Client: What is the target, and where does the binder sit?

Consultant: It is bacterial holo-[acyl-carrier-protein] synthase. A 90-residue minibinder covers a mostly helical site, where aromatic side chains lie among charged ones. All structures and binding changes here come from computation, not measurement.

Client: The target sequence is: MRVKCGVDIIEISRVQKSIDNLGVSFLNKIFTEKEIEYCEKKGKSRYEHYAARFAVKEAVFKAISKTLEDKYSISWKNIETTNDEQGRPRVEITNINNNIIEDIDISISHCKEYAIANAVVVLNN

The starting binder, our first baseline, is: MSKEEVLRKLYNKVSKDIDPGSALVDASLGAAMIVSQIKENPNLSKEEKKEIVDKVFDKILENYKGVDEDAAEYRAEFMKEFVIEEYINQ

The two are predicted to dock like this:
């Protein structure tokens, strides 16, 4: 059993500056419609949720990028965060050879200034 | 401003305001800085704007030498293509 991990920590204010300056076309390049819909429902708190999803995309990419034959074949939208019925974050990865990955899980935390995400990936032998 | 004056300003901003951190967020903030300068300097040609994008992202990538370079390169290429398509090739 081989395990890979990735972690990312993000300053929420930097995510806000990027979104405010680059606009909706930037959001549409990074986030899926489901992710945008979820974050926008948070109103004033939306930027921490965007930051958390940024952090998930980064953490997952760090965990799997060396395993991919072509790291450029996966887009940020292919790493999608959703929430289950209990509000727990889940991640789905598309547009890769799924025979490489047996399982993946994530965890998210944030405070006033930062969001952090961790990804743990179990590789098939 | 000329291409060279814009580059100097952007290099100073990147060095001052982009600490090593999340590579995607840093690339996104760098893109935002570039877009702001492109909008303020409509005299720049498309070729000059593209050169500015390339050189500024080269500067940002210096922060990631020896640290997750694959991830940093991916983010830089993604953000370069975004800026070129949305703000230069218009």
């Amino acid at each position: 059993m081989r395990v890979k991990c990735g972690v990312d920590i993000i300053e929420i204010s930097r995510v806000q500056k990027s979104i405010d300056n680059l606009g909706v076309s930037f959001l549409n390049k990074i986030f899926t419609e489901k992710e945008i819909e979820y974050c926008e429902k948070k109103g004033k708190s939306r930027y921490e949720h965007y930051a958390a999803r940024f952090a998930v995309k980064e953490a997952v990419f760090k965990a799997i990028s060396k395993t991919l034959e072509d790291k450029y074949s996966i887009s940020w939208k292919n790493i999608e965060t959703t929430n289950d019925e209990q509000g727990r974050p889940r991640v789905e990865i598309t547009n890769i050879n799924n025979n490489i990955i047996e399982d993946i899980d994530i965890s998210i935390s944030h405070c006033k200034e930062y969001a952090i995400a961790n990804a743990v990936v179990v590789l098939n032998n | 401003m000329s291409k060279e004056e814009v580059l100097r300003k952007l290099y100073n901003k990147v060095s001052k305001d982009i600490d090593p951190g999340s590579a995607l967020v840093d690339a996104s903030l760098g893109a935002a800085m570039i877009v702001s300068q492109i909008k303020e300097n409509p005299n720049l040609s498309k070729e000059e704007k593209k050169e500015i994008v390339d050189k500024v992202f080269d500067k940002i990538l210096e922060n990631y030498k020896g640290v997750d370079e694959d991830a940093a390169e991916y983010r830089a290429e993604f953000m370069k293509e975004f800026v070129i398509e949305e703000y230069i090739n218009q």

What is the net effect of the binder swaps Glu73→Lys/Phe82→Ala?

Consultant: A predicted net loss in binding. Lys73 gives up a salt bridge to the target's Lys71. Phe82 rests against the target's Leu22, Ser25, Phe26 and Lys29, while alanine reaches only Lys29. Either loss could be responsible.

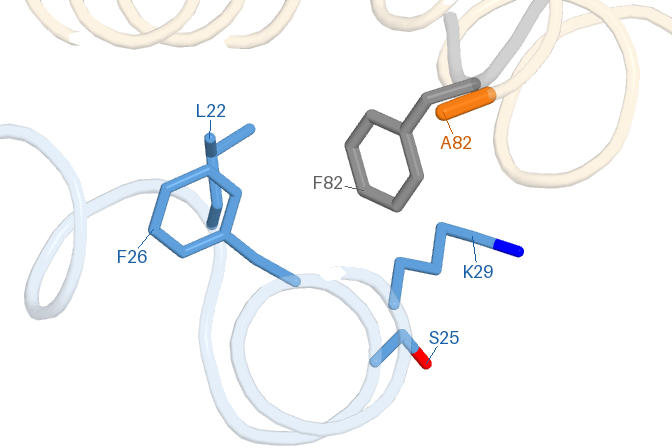
Phe82→Ala, old side chain gray and new orange, with target Leu22, Ser25, Phe26 and Lys29 in blue. Here and below, any dashes link polar atoms that lie close in one sampled model; the text goes by what most predictions agree on, which may be fewer bonds.

Client: What's the binding outcome of Val25→Gln/Phe78→Gln?

Consultant: No meaningful shift is predicted. Packing against the target's Val15, Lys29 and Ile30 goes, but the glutamines hydrogen-bond to its Glu11 backbone and Trp76, perhaps compensating. The baseline stays.

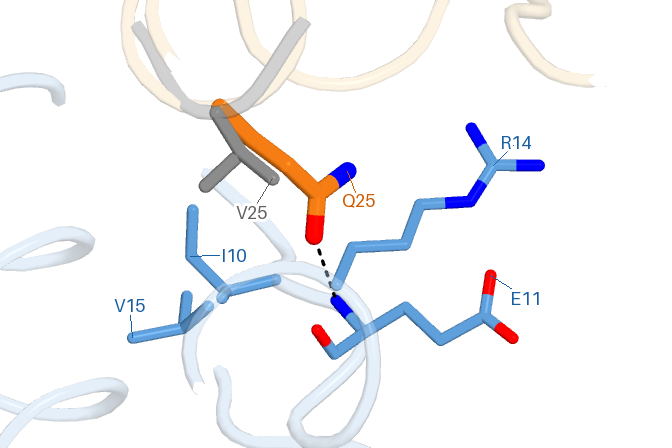
Val25→Gln beside target Ile10, Glu11, Arg14 and Val15.

Client: Does the Leu24→His/Leu29→Gln mutant bind less or more avidly than the baseline?

Consultant: About equally, as modelled, so neither swap is kept. His24 retains the target's Phe54 and Trp76 but loses Ile30 and Glu58. Gln29 trades packing on the target's Arg14 and a backbone bond to Ser18 for a hydrogen bond to Arg14.

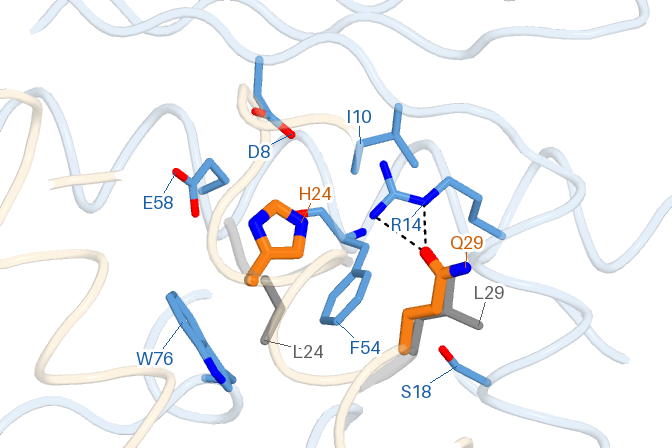
Leu24→His/Leu29→Gln with target Arg14, Ser18, Phe54 and Trp76.

Client: Would binding be better or worse after Ser28→Tyr/Phe78→Tyr?

Consultant: Far worse, by prediction. Ser28 ordinarily touches the target's Phe26, and Phe78 its Lys29, Ile30 and Trp76. The mutant cannot be placed reliably, so crowding by the tyrosines is only a guess.

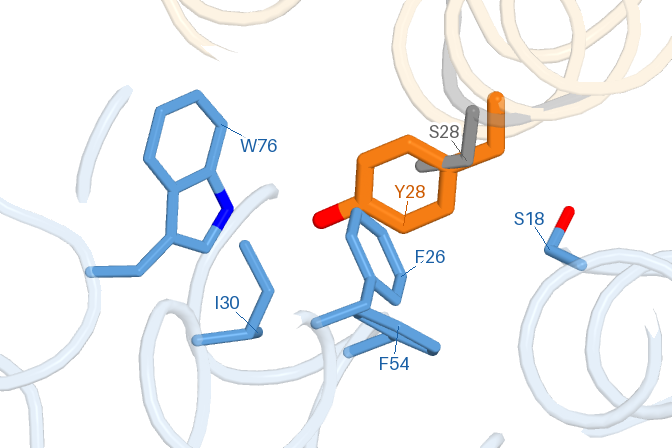
Ser28→Tyr among target Ser18, Phe26, Ile30 and Trp76.

Client: What net effect does Leu24→Tyr/Asp26→Asn have?

Consultant: Essentially none is expected, and the baseline stands. Tyr24 keeps leucine's packing partners on the target, suggesting room for a ring. Asn26 replaces a salt bridge to the target's Arg14 with a hydrogen bond.

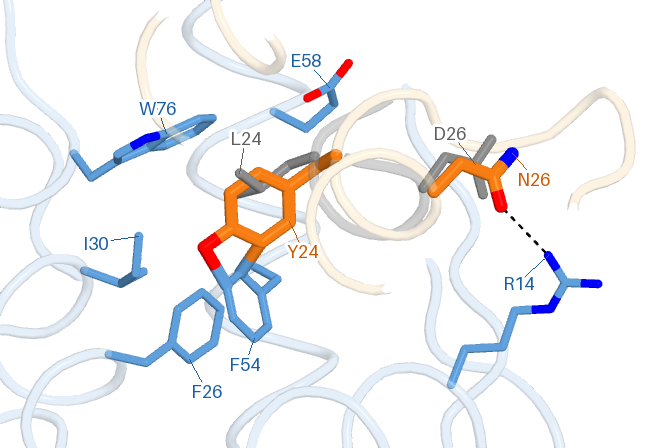
Leu24→Tyr/Asp26→Asn near target Arg14, Ile30, Phe54 and Trp76.

Client: What comes of Ala23→Leu/Arg75→Val?

Consultant: A predicted improvement, making this the baseline. Val75 still touches the target's Trp76 but drops arginine's salt bridge to Glu58. That glutamate instead takes hydrogen bonds from the binder's Ser22 and the backbone at 23, a position that previously just grazed it. Removing the long arginine may let these partners approach.

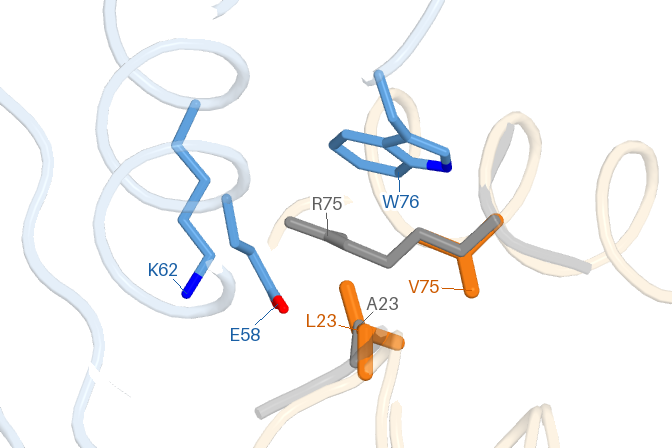
Ala23→Leu/Arg75→Val with target Glu58, Lys62 and Trp76.

Client: Is binding less or more avid with Asp68→Ile/Tyr74→Leu?

Consultant: Far less avid, the prediction says. In the baseline, Asp68 meets the target's Lys62, while Tyr74 nestles among its Phe61, Lys71, Tyr72 and Trp76 and hydrogen-bonds to its Ile74 backbone. A leucine side chain cannot make that bond, though the mutant's placement is too uncertain to interpret.

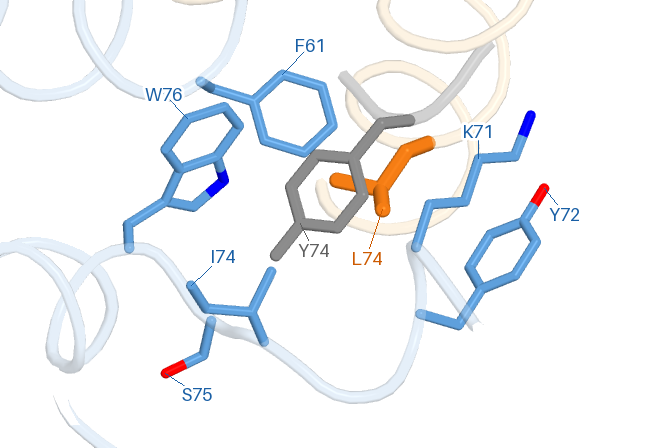
Tyr74→Leu among target Phe61, Tyr72, Ile74 and Trp76.

Client: Better or worse after Lys13→Gln/Val25→Ala?

Consultant: Neither; computed binding is similar, so the baseline holds. Position 13 has no lasting target contact either way. Ala25 keeps the target's Ile10 and lets go of Arg14, so valine's bulk seems dispensable.

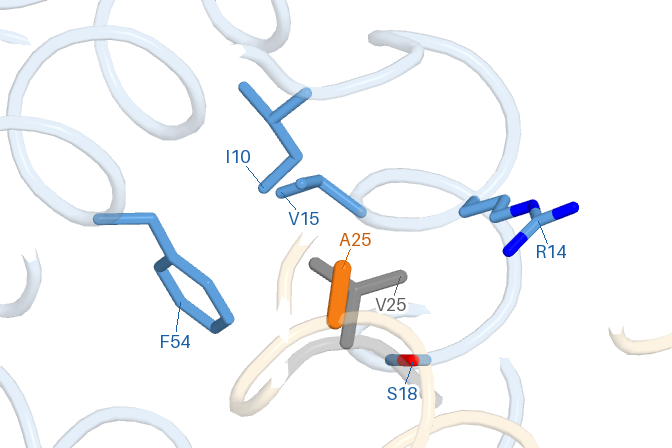
Val25→Ala beside target Ile10 and Arg14.

Client: What is the net result of Val75→Arg/Phe78→Ile?

Consultant: A net loss in predicted binding. Arg75 regains its salt bridge to the target's Glu58, while the binder's Ser22 and Leu23 lose their bonds to it. Ile78 keeps the target's Trp76 but misses Lys29 and Ile30. Both swaps may contribute.

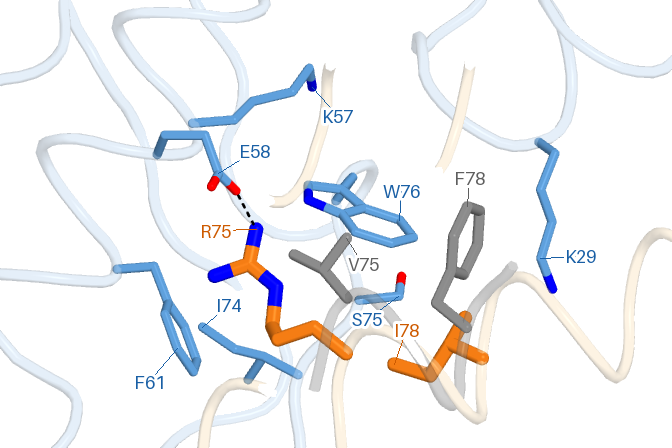
Val75→Arg/Phe78→Ile with target Lys29, Glu58 and Trp76.

Client: What's the outcome of Tyr74→Leu/Glu77→Phe?

Consultant: A reduction in modelled binding. Leu74 still meets the target's Phe61, Lys71 and Tyr72, but loses Trp76 and the Ile74 backbone bond. Phe77 touches the target's Tyr72 as glutamate does, so the missing tyrosine is the likelier cause.

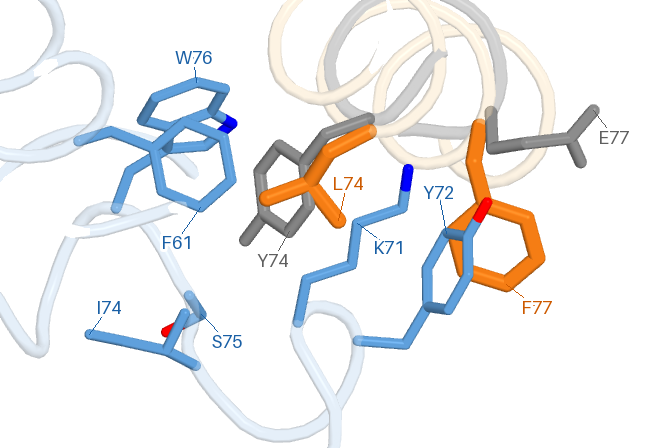
Tyr74→Leu/Glu77→Phe near target Phe61, Tyr72 and Ile74.

Client: Does the Leu23→Ala/Phe57→Leu mutant bind less or more avidly?

Consultant: More avidly, by prediction, and it becomes the baseline. Ala23 keeps the backbone bond to the target's Glu58, which needs no leucine side chain. Position 57 makes no steady target contact before or after. Elsewhere, the binder's Ala31 gains the target's Leu22, and Asp70 bonds to the target's Ser65. The helices may settle differently, but the swapped residues' own contacts don't explain the gain.

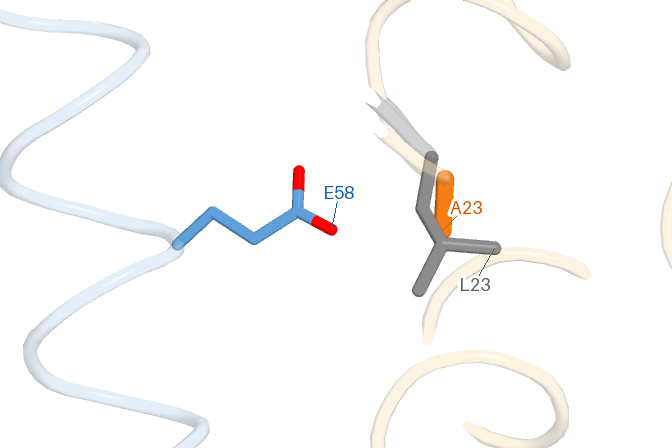
Leu23→Ala beside target Glu58.

Client: Would Tyr74→Arg/Glu86→Leu bind better or worse?

Consultant: Much worse, as computed. Arg74 preserves the bond to the target's Ile74 backbone but stops packing against Lys71 and Ile74. Leu86 forfeits a hydrogen bond to the target's Ser25. A hydrogen-bond donor at 74 may be insufficient without the ring.

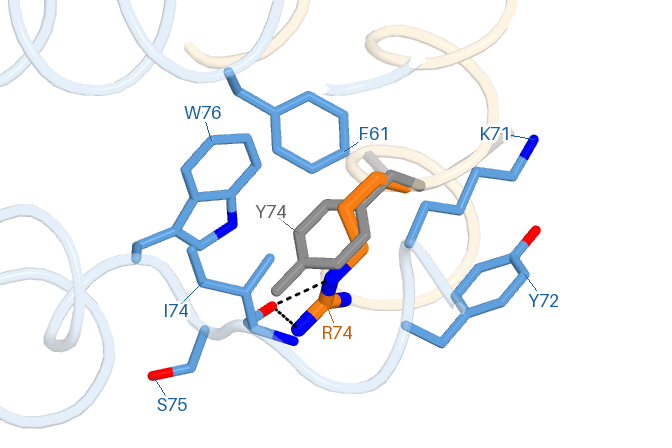
Tyr74→Arg among target Phe61, Lys71, Tyr72 and Ile74.

Client: On balance, what does Val75→Gln/Phe78→Arg do?

Consultant: It gives a predicted net gain, and both swaps join the baseline. Where valine only leans on the target's Trp76, Gln75 hydrogen-bonds to it and to Glu58, which loses its bonds from the binder's Ser22 and Ala23. Arg78 leaves the target's Lys29 and Ile30, stays against Trp76, and bonds to the backbone of Tyr72 and Ile74. Arginine suits exposed carbonyls, and the new bonds plausibly outweigh the losses.

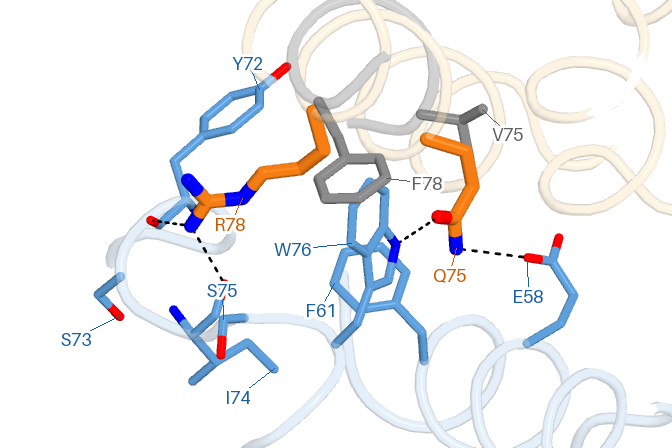
Val75→Gln/Phe78→Arg with target Glu58, Tyr72, Ile74 and Trp76.

Client: How does Leu24→His/Glu77→Lys turn out?

Consultant: With a reduction in expected binding. His24 keeps the target's Phe54 and Trp76, adding Lys57, Glu58 and a hydrogen bond to Trp76. Lys77 still touches the target's Tyr72. These contacts don't explain the decline, and since an earlier mutant tolerates His24, the charge reversal or the changed surroundings may matter.

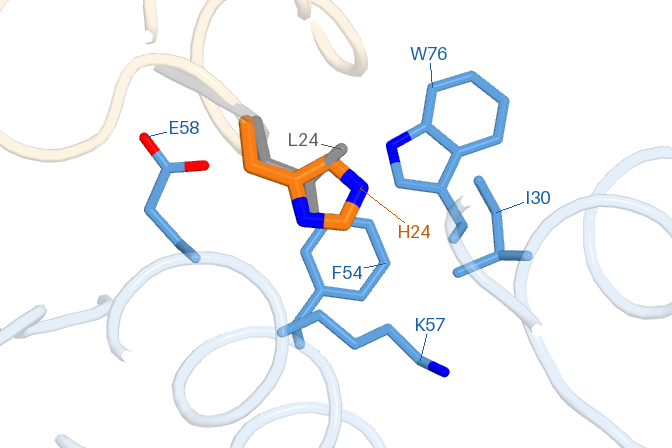
Leu24→His near target Phe54, Lys57, Glu58 and Trp76.

Client: Is Tyr11→Phe/Leu61→Lys less or more avid than the baseline?

Consultant: About equally avid in the prediction, so it isn't adopted. Neither binder position holds a steady target contact, with the old side chain or the new.

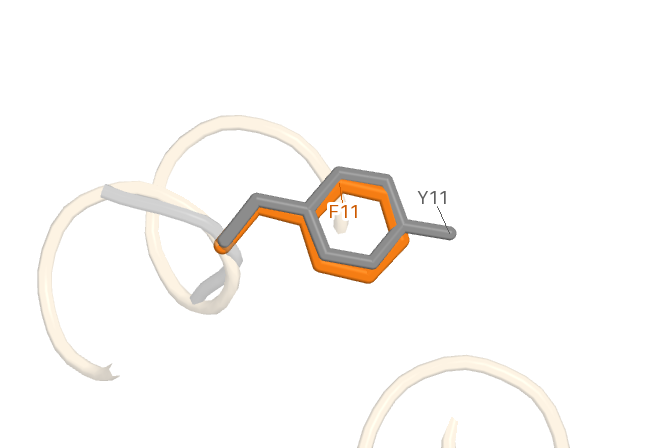
Tyr11→Phe, with no target residue close enough to draw.

Client: Does binding get better or worse with Tyr74→Met/Phe82→Leu?

Consultant: Worse, as modelled. Met74 retains the target's Phe61 and Lys71 but loses Tyr72 and the Ile74 backbone bond. Leu82 exchanges the target's Ser25 for Trp76. Hydrophobic character alone apparently doesn't replace this pair of rings.

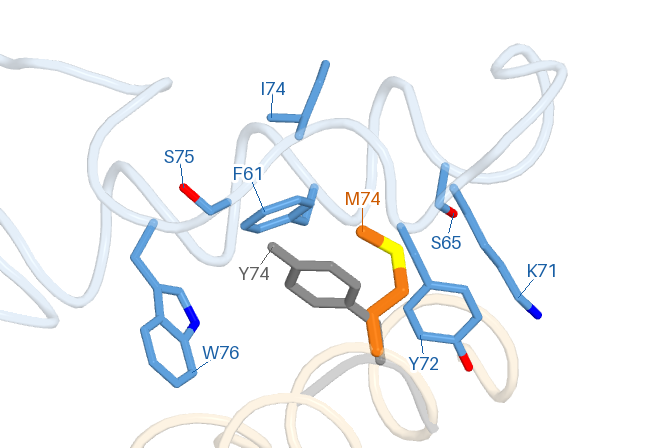
Tyr74→Met among target Phe61, Lys71, Tyr72 and Ile74.

Client: What is the net effect of Tyr74→Arg/Glu86→Tyr?

Consultant: A large predicted loss. Arg74 bonds to the target's backbone at Ile74 and Ser75, yet again loses Lys71, whose positive charge may repel it. Tyr86 touches the target's Ser25 without glutamate's hydrogen bond. Both Arg74 mutants also replace Glu86, so the costs cannot be separated.

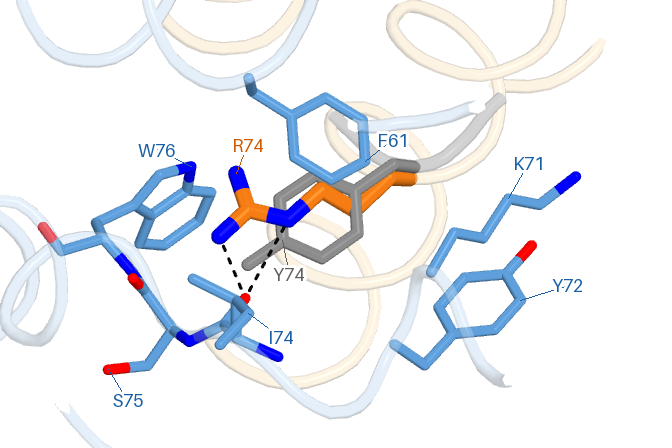
Tyr74→Arg beside target Lys71, Ile74 and Ser75.

Client: What's the binding outcome of Ala71→Ser/Arg78→Phe?

Consultant: A steep computed reduction. Phe78 recovers the target's Lys29 and Ile30 but surrenders the backbone bonds to Tyr72 and Ile74. Ser71 leaves the target's Lys62 and bonds to Glu58, possibly competing with the binder's Gln75. The result fits a useful role for Arg78 without isolating it.

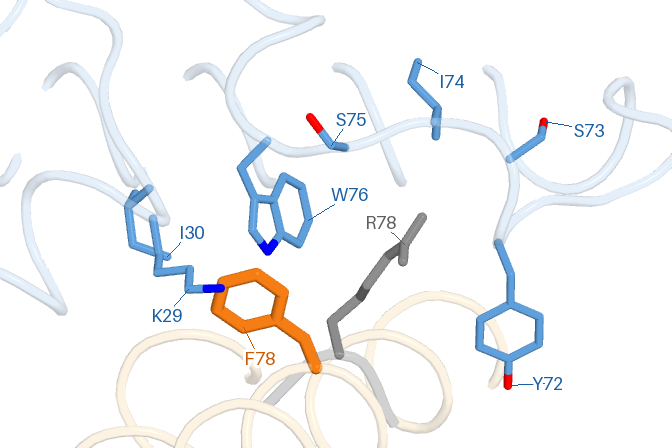
Arg78→Phe with target Lys29, Ile30, Tyr72 and Ile74.

Client: Would the binder do better or worse after Asp26→Thr/Ser28→Tyr?

Consultant: Far worse, according to the prediction. Position 26 only brushes the target's Arg14 either way. Tyr28 extends beyond serine's contact with the target's Phe26 to Ser18, Ile30 and Trp76. Both Tyr28 mutants fare badly, suggesting that the added contacts reflect crowding.

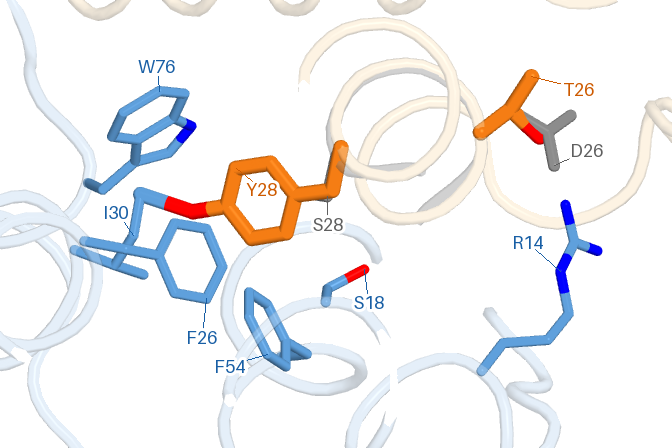
Asp26→Thr/Ser28→Tyr near target Arg14, Ser18, Phe26 and Trp76.

Client: Which design is best overall?

Consultant: The one carrying Phe57→Leu/Arg75→Gln/Phe78→Arg relative to the start. It is predicted to bind far better, with a confidently modelled interface. Its sequence is: MSKEEVLRKLYNKVSKDIDPGSALVDASLGAAMIVSQIKENPNLSKEEKKEIVDKVLDKILENYKGVDEDAAEYQAERMKEFVIEEYINQ

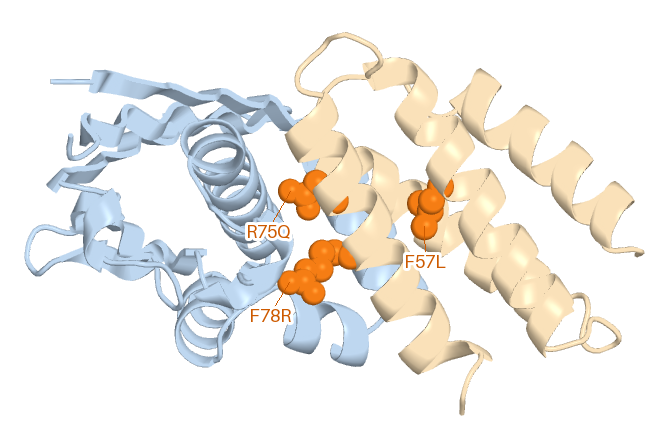
The final complex, target pale blue and binder pale orange, with side chains that differ from the start as orange spheres.

Client: So what does this target want from a binder?

Consultant: The predictions favor packing around its aromatic residues, combined with hydrogen bonds to its backbone. On the binder, Tyr74 supplies both, and every mutant replacing it falls behind. Gln75 with Arg78 is the favored pairing, offering donors to the target's Glu58 and its Tyr72 and Ile74 backbone. The predictions also support keeping Phe82 against the target's Phe26, Glu73 beside its Lys71, and Glu86 bonded to its Ser25.

Binder positions 24 and 25, facing the target's Phe54 and Ile10, seem more forgiving. The things to avoid are a bulky ring at 28, a nonaromatic residue at 74, and lysine in place of glutamate at 73 or 77. Because the swaps all come in pairs, each single-position preference remains an inference.